Fitting a nanobody to a bacterial GNAT family N-acetyltransferase

The site on this bacterial GNAT family N-acetyltransferase mixes hydrophobic and polar chemistry. Leucine, tryptophan and alanine side chains lie among glutamates, glutamines and an arginine, where a helix meets a sheet and the N-terminal segment. A binder has to cover the greasy surface without stranding polar groups that would otherwise bond to water. Every structure and binding change described here comes from a computer model, with nothing measured.

The target sequence is: MIQLARQDQEIEHCFAVMRQLRPHLQADAFVATVRAQMAEGYQLAYLRNGDAIACVAGFRIQRTLVAGKSLYIDDLATDETIRSRGHGAAMMAWLRQLAVAEGCGEIHLDSGVQRHRAHRFYLNRNMDIVAHHFSELLKHD

The starting nanobody is: QVQLVETGGGLVQPGGSLRLSCTASGFDLDNVIMTWYRQAPGKQRELVAVIWFDDDRTNYTDSVRGRFTISRDNTKNMVYLQMNSLKPEDTAVYYCNVLDSESWGQGTQVTVSS

This is the structural model for those sequences.
Amino acid sequence: MIQLARQDQEIEHCFAVMRQLRPHLQADAFVATVRAQMAEGYQLAYLRNGDAIACVAGFRIQRTLVAGKSLYIDDLATDETIRSRGHGAAMMAWLRQLAVAEGCGEIHLDSGVQRHRAHRFYLNRNMDIVAHHFSELLKHD
Amino acid sequence: QVQLVETGGGLVQPGGSLRLSCTASGFDLDNVIMTWYRQAPGKQRELVAVIWFDDDRTNYTDSVRGRFTISRDNTKNMVYLQMNSLKPEDTAVYYCNVLDSESWGQGTQVTVSS
């Protein structure tokens, strides 16, 4: 059963898996950082395997002029100690069903060019490569 | 074990109202997304409504929007579907479920007929 993290303790429990995808995250700031993003529409879902968290997903349902209503996956991470047991696929299926239930026209994400296993995972689930992501790091004094 | 028991169905005239109830056991409704589906004879089960962990975040299939209202009471572990302005096309077995669960209850029959 996939659940949404609501309580600080539930958010905190997602950290160990999320940091595998986002190694720069700090344990003592994680709950506050997630809370700040939730105020802007971020949602955090998790899948248990027994007492452990097996998979986490950060996502948003948003409206844009280009895509209409869509579900964007910010983060998708499966615990590396138990990966290849279908937890990532189960989370993707859940996200897809949520997108359908919410009337979204698409489900989409960005994956770093170096993440070759993730690319194979998404392509095997019939997602297409549809755009290039462009970024510029901005400096603020 | 997840168990879902739907109640509140019945026979109603066109234009009437019914309120369906769903009692959940084996899990808390907190932190899960709940749905109502319906299945008419000879048709596939279709989504009717979705509710997040609060009443303000809901969505509906177009054919029921404005007529049906999904709600939840987490303290009673219950989900509801208020159905107003019922039409013969709403005749179906109605099921509540956790989003993307393959475990279905028995459902409750709603029949709209003059």
């Amino acid at each position: 059963m996939i659940q949404l993290a609501r309580q600080d303790q539930e958010i905190e429990h997602c950290f160990a898996v999320m940091r595998q995808l986002r190694p720069h995250l700090q344990a003592d700031a994680f709950v506050a950082t997630v809370r700040a993003q939730m105020a802007e529409g971020y949602q955090l879902a998790y899948l248990r395997n027994g007492d452990a968290i097996a998979c986490v997903a950060g996502f948003r349902i948003q409206r844009t002029l280009v895509a209409g209503k869509s579900l964007y996956i910010d983060d998708l991470a499966t615990d590396e100690t138990i990966r290849s047991r279908g937890h990532g696929a189960a989370m993707m299926a859940w996200l897809r069903q949520l997108a359908v239930a919410e009337g979204c026209g698409e489900i989409h994400l960005d994956s770093g060019v170096q993440r070759h296993r993730a690319h194979r995972f998404y392509l095997n689930r019939n997602m297409d490569i549809v755009a290039h992501h462009f970024s510029e790091l901005l400096k603020h004094d | 074990q997840v168990q879902l028991v739907e109640t509140g169905g019945g026979l109603v005239q066109p234009g009437g109202s019914l309120r369906l109830s769903c009692t959940a056991s084996g899990f808390d409704l907190d932190n899960v997304i709940m749905t109502w589906y319906r299945q008419a004879p000879g048709k596939q089960r279709e989504l009717v409504a979705v509710i997040w962990f609060d009443d303000d975040r809901t969505n509906y299939t177009d054919s029921v929007r404005g007529r049906f209202t999904i709600s939840r009471d987490n303290t009673k572990n219950m989900v509801y579907l208020q159905m107003n302005s019922l039409k013969p096309e709403d005749t179906a077995v109605y099921y509540c479920n956790v989003l993307d669960s393959e475990s279905w209850g028995q459902g409750t029959q709603v029949t709209v007929s003059s």

Residues are numbered sequentially along each chain, without an antibody numbering scheme. At the start, the nanobody's CDR1 lies along the target's N-terminus, CDR2 reaches the sheet and the end of the helix, and CDR3 rests against that helix. Each design makes one substitution in the incumbent, the best design so far, and is compared with it.

Val50Trp, in the nanobody's CDR2, is predicted to be severely damaging. Val50 sits against Ala101 of the target helix, and with tryptophan there the model cannot place the nanobody reliably. A valine touching an alanine suggests a close approach with little room for an indole ring. The starting design remains the incumbent.

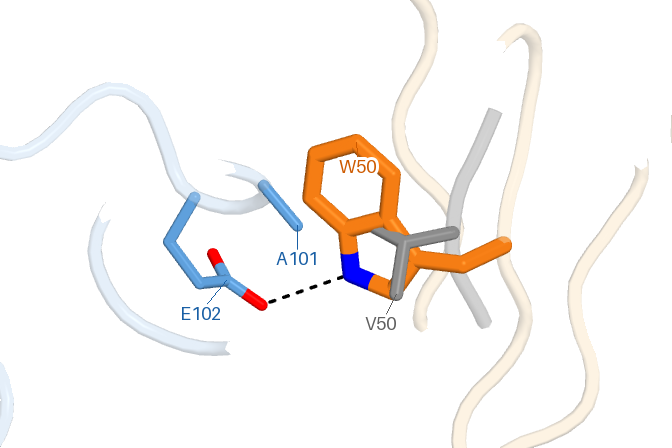
Val50Trp near target Ala101 and Glu102, with the old side chain gray, the new one orange and target residues blue. Here and below, any dashes link polar atoms that lie close in one sampled model; the discussion ignores those that don't recur across predictions.

With Phe53Asp, also in CDR2, predicted affinity is much lower. Phenylalanine lies against target Leu4 and Arg6, whereas aspartate forms a salt bridge with Arg6 and leaves Leu4. The nanobody's Asn31 loses its backbone hydrogen bond to Leu4, and its Ile33 loses Leu4 and Trp94, although new contacts appear with target Gln97 and Ala93. An exposed charge pair seems a poor exchange for hydrophobic cover, and Phe53 stays.

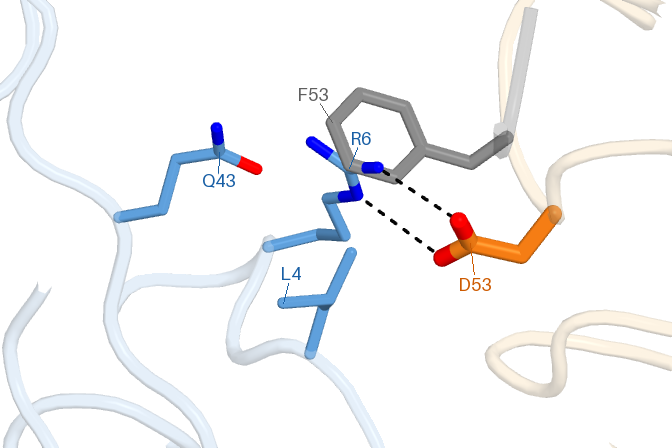
Phe53Asp with target Leu4, Arg6 and Gln43.

Leu99Tyr, in CDR3, comes out far behind in the prediction. Leucine nestles among Trp94, Gln97 and Leu98 on the target helix, but the tyrosine variant yields no trustworthy complex. The longer, rigid ring and its hydroxyl may not fit where a branched aliphatic group does, so leucine is retained.

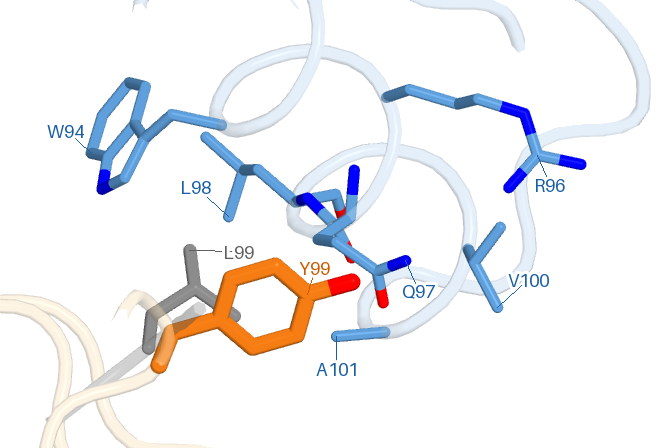
Leu99Tyr laid onto the earlier design's pose, with target Trp94, Arg96, Gln97, Leu98, Val100 and Ala101.

For Asp30Glu, in CDR1, predicted affinity is higher. Aspartate has no consistent contact with the target, while glutamate just brushes its Arg6 and Gln7. The extra methylene may bring the negative charge nearer the arginine, though so faint a contact makes the explanation tentative. This design becomes the incumbent, and Glu30 is carried forward.

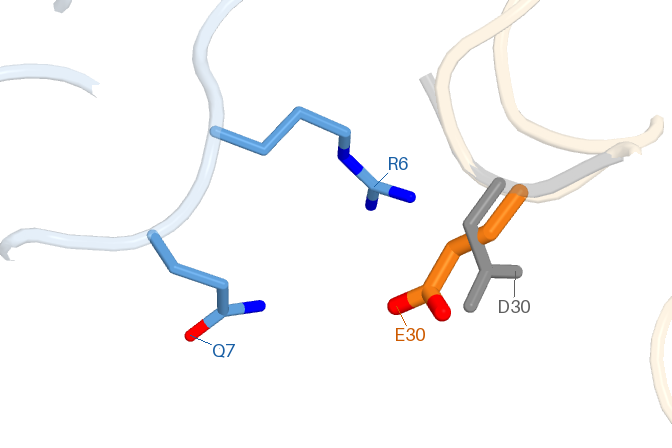
Asp30Glu with target Arg6 and Gln7.

Val32Leu, further along CDR1, comes out behind in the prediction. Valine touches target Met1, and leucine reaches both Met1 and Gln3. Next door, the nanobody's Asn31 gains contact with Gln3 but gives up the contact it has with Arg6 in the incumbent. That shift may cost more than the added reach provides, and valine is kept.

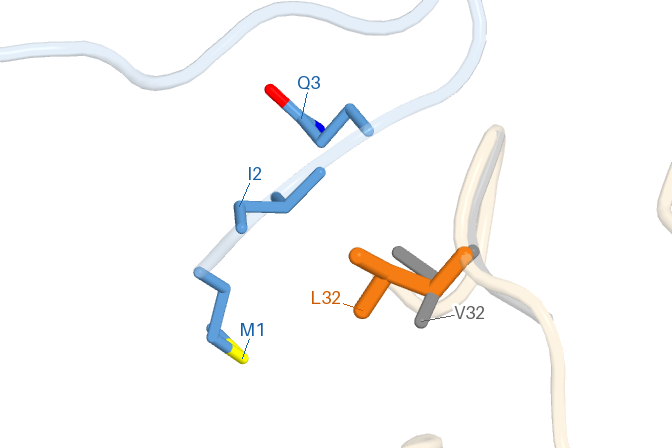
Val32Leu with target Met1, Ile2 and Gln3.

Phe53Ile is predicted to be damaging. Isoleucine keeps no lasting hold on the target, leaving the ring's contacts with Leu4 and Arg6 unreplaced. The nanobody's Trp52 also loses Leu4 and Gln43, and its Ile33 loses Leu98. New polar links, including a salt bridge from nanobody Arg57 to target Glu102, do not appear to compensate. Hydrophobicity alone seems insufficient here without the reach and flat face of a ring, so the incumbent stands.

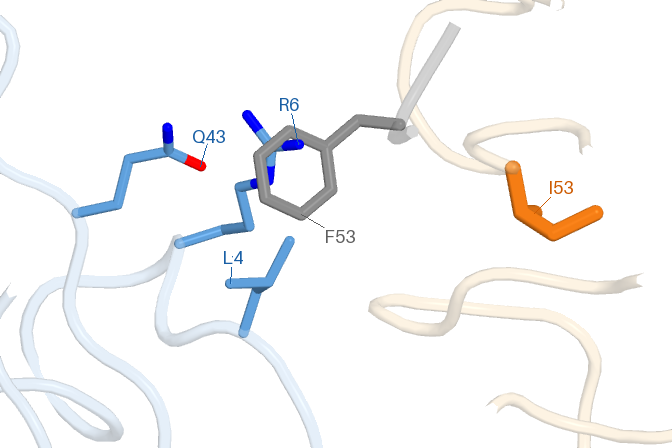
Phe53Ile with target Leu4, Arg6 and Gln43.

Arg57Gln, in CDR2, leaves predicted affinity about the same. Arginine only grazes target Gln43, and glutamine makes no regular contact. The nanobody's Asn31 loses Arg6 and its Asn59 loses a hydrogen bond to the backbone of Ala101, without an evident penalty. The positive charge looks dispensable, but with no gain the substitution is not adopted.

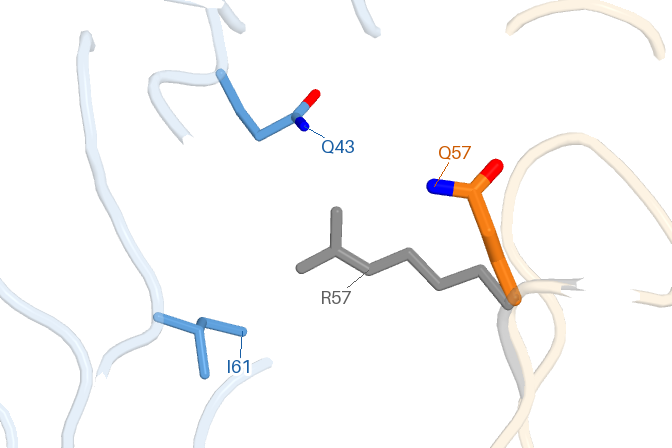
Arg57Gln with target Gln43 and Ile61.

Phe53Tyr is predicted to be advantageous. Tyrosine rests against target Leu4 and Arg6 just as phenylalanine does, so the contacts do not explain the gain. It preserves a ring that can lie along leucine and arginine side chains, and its hydroxyl may suit a partly exposed edge, though no new hydrogen bond appears. The incumbent now carries Glu30 and Tyr53.

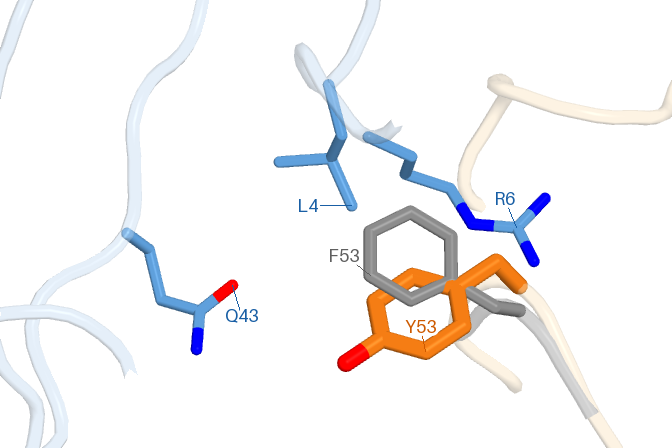
Phe53Tyr with target Leu4, Arg6 and Gln43.

Asp100Gly, in CDR3, is predicted to be tolerated, with no clear change. In the incumbent, aspartate touches target Ala93, Trp94 and Gln97 and hydrogen bonds to the backbone of Trp94. Glycine gives these up and bonds to Gln97 through its own backbone. The aspartate side chain may therefore add little overall, though it stays for want of an improvement.

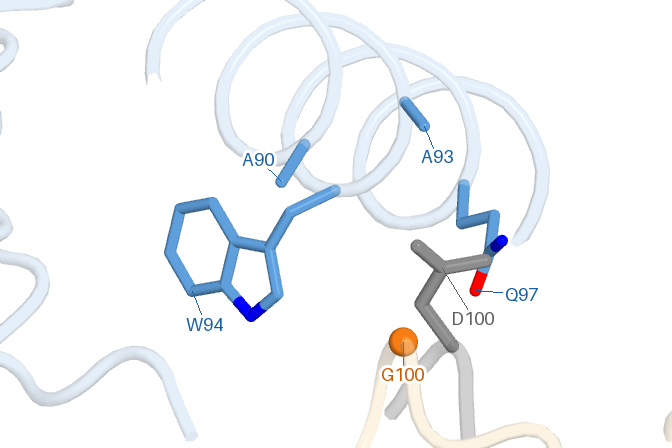
Asp100Gly with target Ala90, Ala93, Trp94 and Gln97.

Val32Leu, now made alongside Tyr53, comes out level in the prediction. Leucine again adds target Gln3 to the Met1 contact, this time with no accompanying shift at the nanobody's Asn31. The effect of a substitution can depend on its background, but leucine helps in neither one, and Val32 remains.

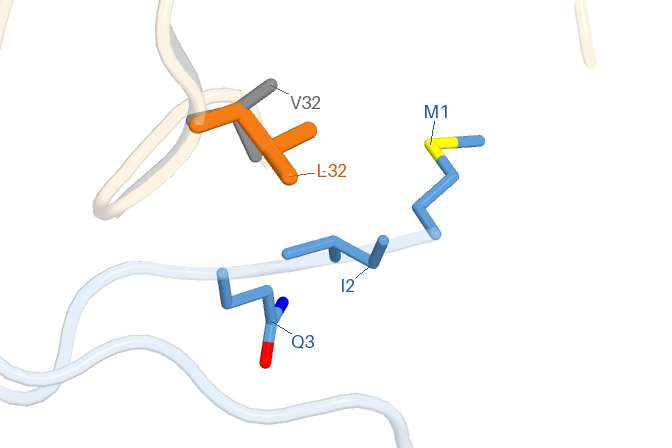
Val32Leu with target Met1, Ile2 and Gln3.

With Asp56Ala, in CDR2, predicted affinity is essentially unchanged. Neither residue engages the target consistently, which fits a position outside the interface where removing a charge matters little. The incumbent is kept.

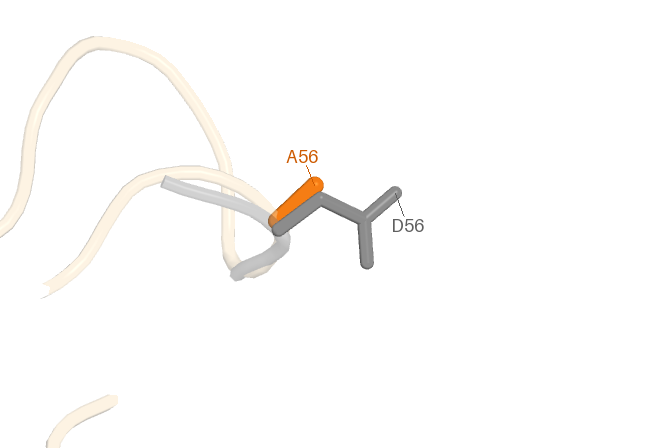
Asp56Ala, with no target residue close enough to be drawn.

Asp100Phe is predicted to be strongly damaging. The ring keeps aspartate's contacts with target Ala93, Trp94 and Gln97 and extends to Ala90, while the hydrogen bond to Trp94 gives way to one from the nanobody backbone to Gln97. Glycine makes the same bond exchange without a predicted penalty, so the bulky ring is the likelier cause, perhaps by crowding the helix. Touching more of the target need not help, and Asp100 stays.

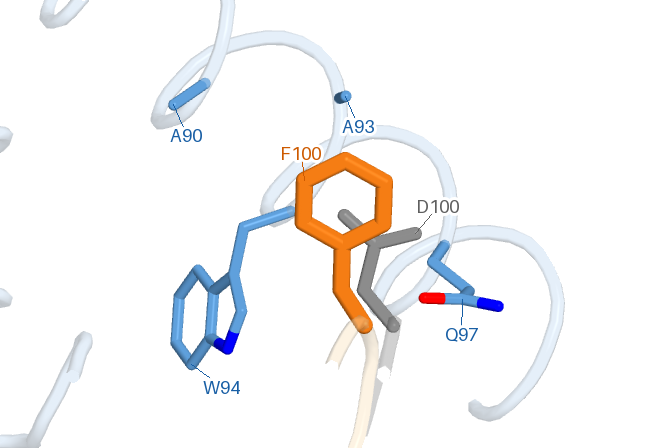
Asp100Phe with target Ala90, Ala93, Trp94 and Gln97.

Predicted affinity is far lower for Asn59Tyr, in CDR2. Asparagine lies against target Glu102 and hydrogen bonds to the backbone of Ala101 and Glu102, at the end of the helix. With tyrosine, the model finds no dependable binding arrangement. A compact amide suits the exposed backbone of a helix end, and a large ring probably cannot reproduce that geometry. Asparagine is retained.

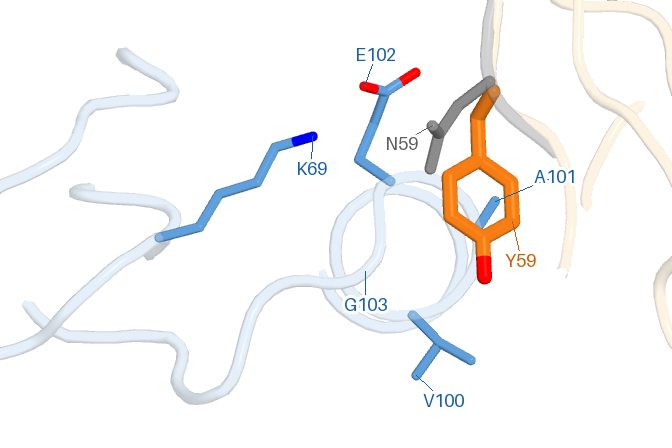
Asn59Tyr laid onto the earlier design's pose, with target Lys69, Val100, Ala101, Glu102 and Gly103.

Asn31Leu, in CDR1, falls far behind in the prediction. Asparagine hydrogen bonds to target Glu10, touches Arg6 and pairs backbone to backbone with Leu4. The leucine variant has no convincing docked structure. Leucine is similar in size but cannot donate a side-chain hydrogen bond, so it would probably leave Glu10 facing a greasy group. Asn31 stays.

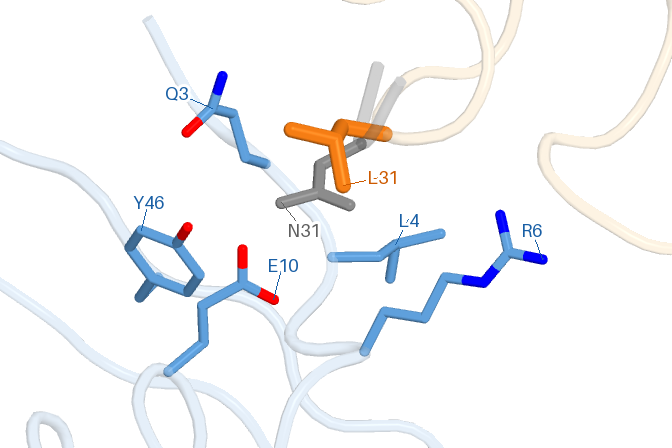
Asn31Leu with target Gln3, Leu4, Arg6, Glu10 and Tyr46.

Tyr53Trp is predicted to be tolerated, about even with the incumbent. The indole keeps tyrosine's contacts with target Leu4 and Arg6 and also reaches Gln43. This position seems to have room for a larger ring without rewarding it, and tyrosine is kept.

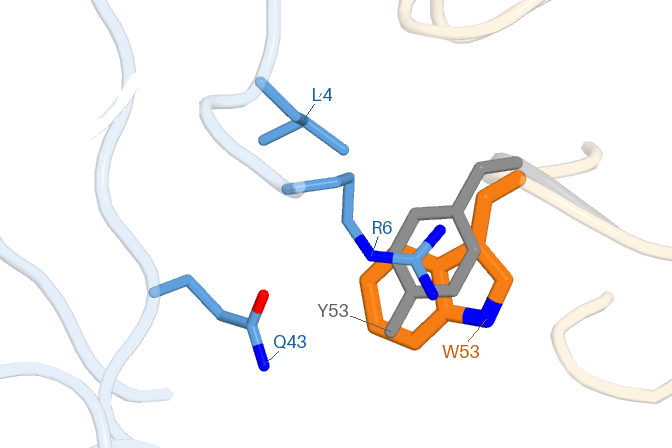
Tyr53Trp with target Leu4, Arg6 and Gln43.

The best design overall carries Asp30Glu and Phe53Tyr. Its predicted affinity is higher than that of the starting nanobody, and its interface is modelled with confidence.

Its sequence is: QVQLVETGGGLVQPGGSLRLSCTASGFDLENVIMTWYRQAPGKQRELVAVIWYDDDRTNYTDSVRGRFTISRDNTKNMVYLQMNSLKPEDTAVYYCNVLDSESWGQGTQVTVSS

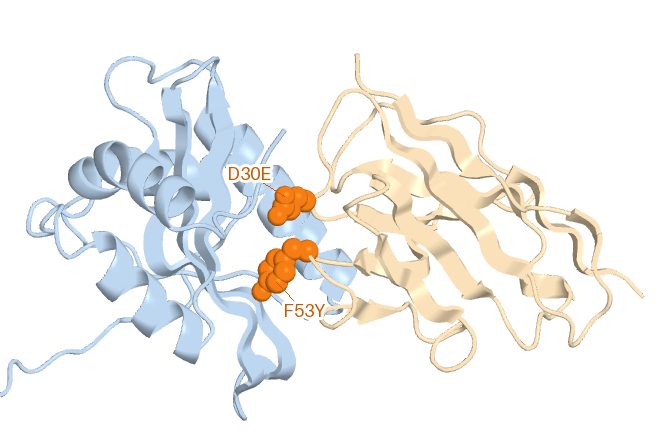
The whole final complex, with the target pale blue, the nanobody pale orange and the side chains that differ from the start as orange spheres.

The predictions favor a closely fitted hydrophobic center with polar anchors around it. Nanobody Ile33, Trp52 and Leu99 together cover target Leu4, Trp94 and Leu98, and Trp52 also reaches Phe59 and Ile61 of the target sheet and hydrogen bonds to Glu102. Ile33 and Trp52 are never substituted, so their importance is inferred from contacts alone. Modest aliphatic side chains are favored at nanobody positions 50 and 99, against the helix. Position 53 does best with an aromatic ring over target Leu4 and Arg6, tyrosine or tryptophan in particular, and glutamate is preferred to aspartate at position 30.

The model also favors keeping the nanobody's asparagines, Asn31 for target Glu10 and Asn59 for the backbone at the helix end. Nanobody positions 56 and 57 appear more permissive, and position 100 accepts aspartate or glycine. The changes to avoid, by these predictions, are large rings at positions 50, 59, 99 and 100, a hydrophobic replacement for Asn31, and giving up the ring at position 53, even in return for a salt bridge.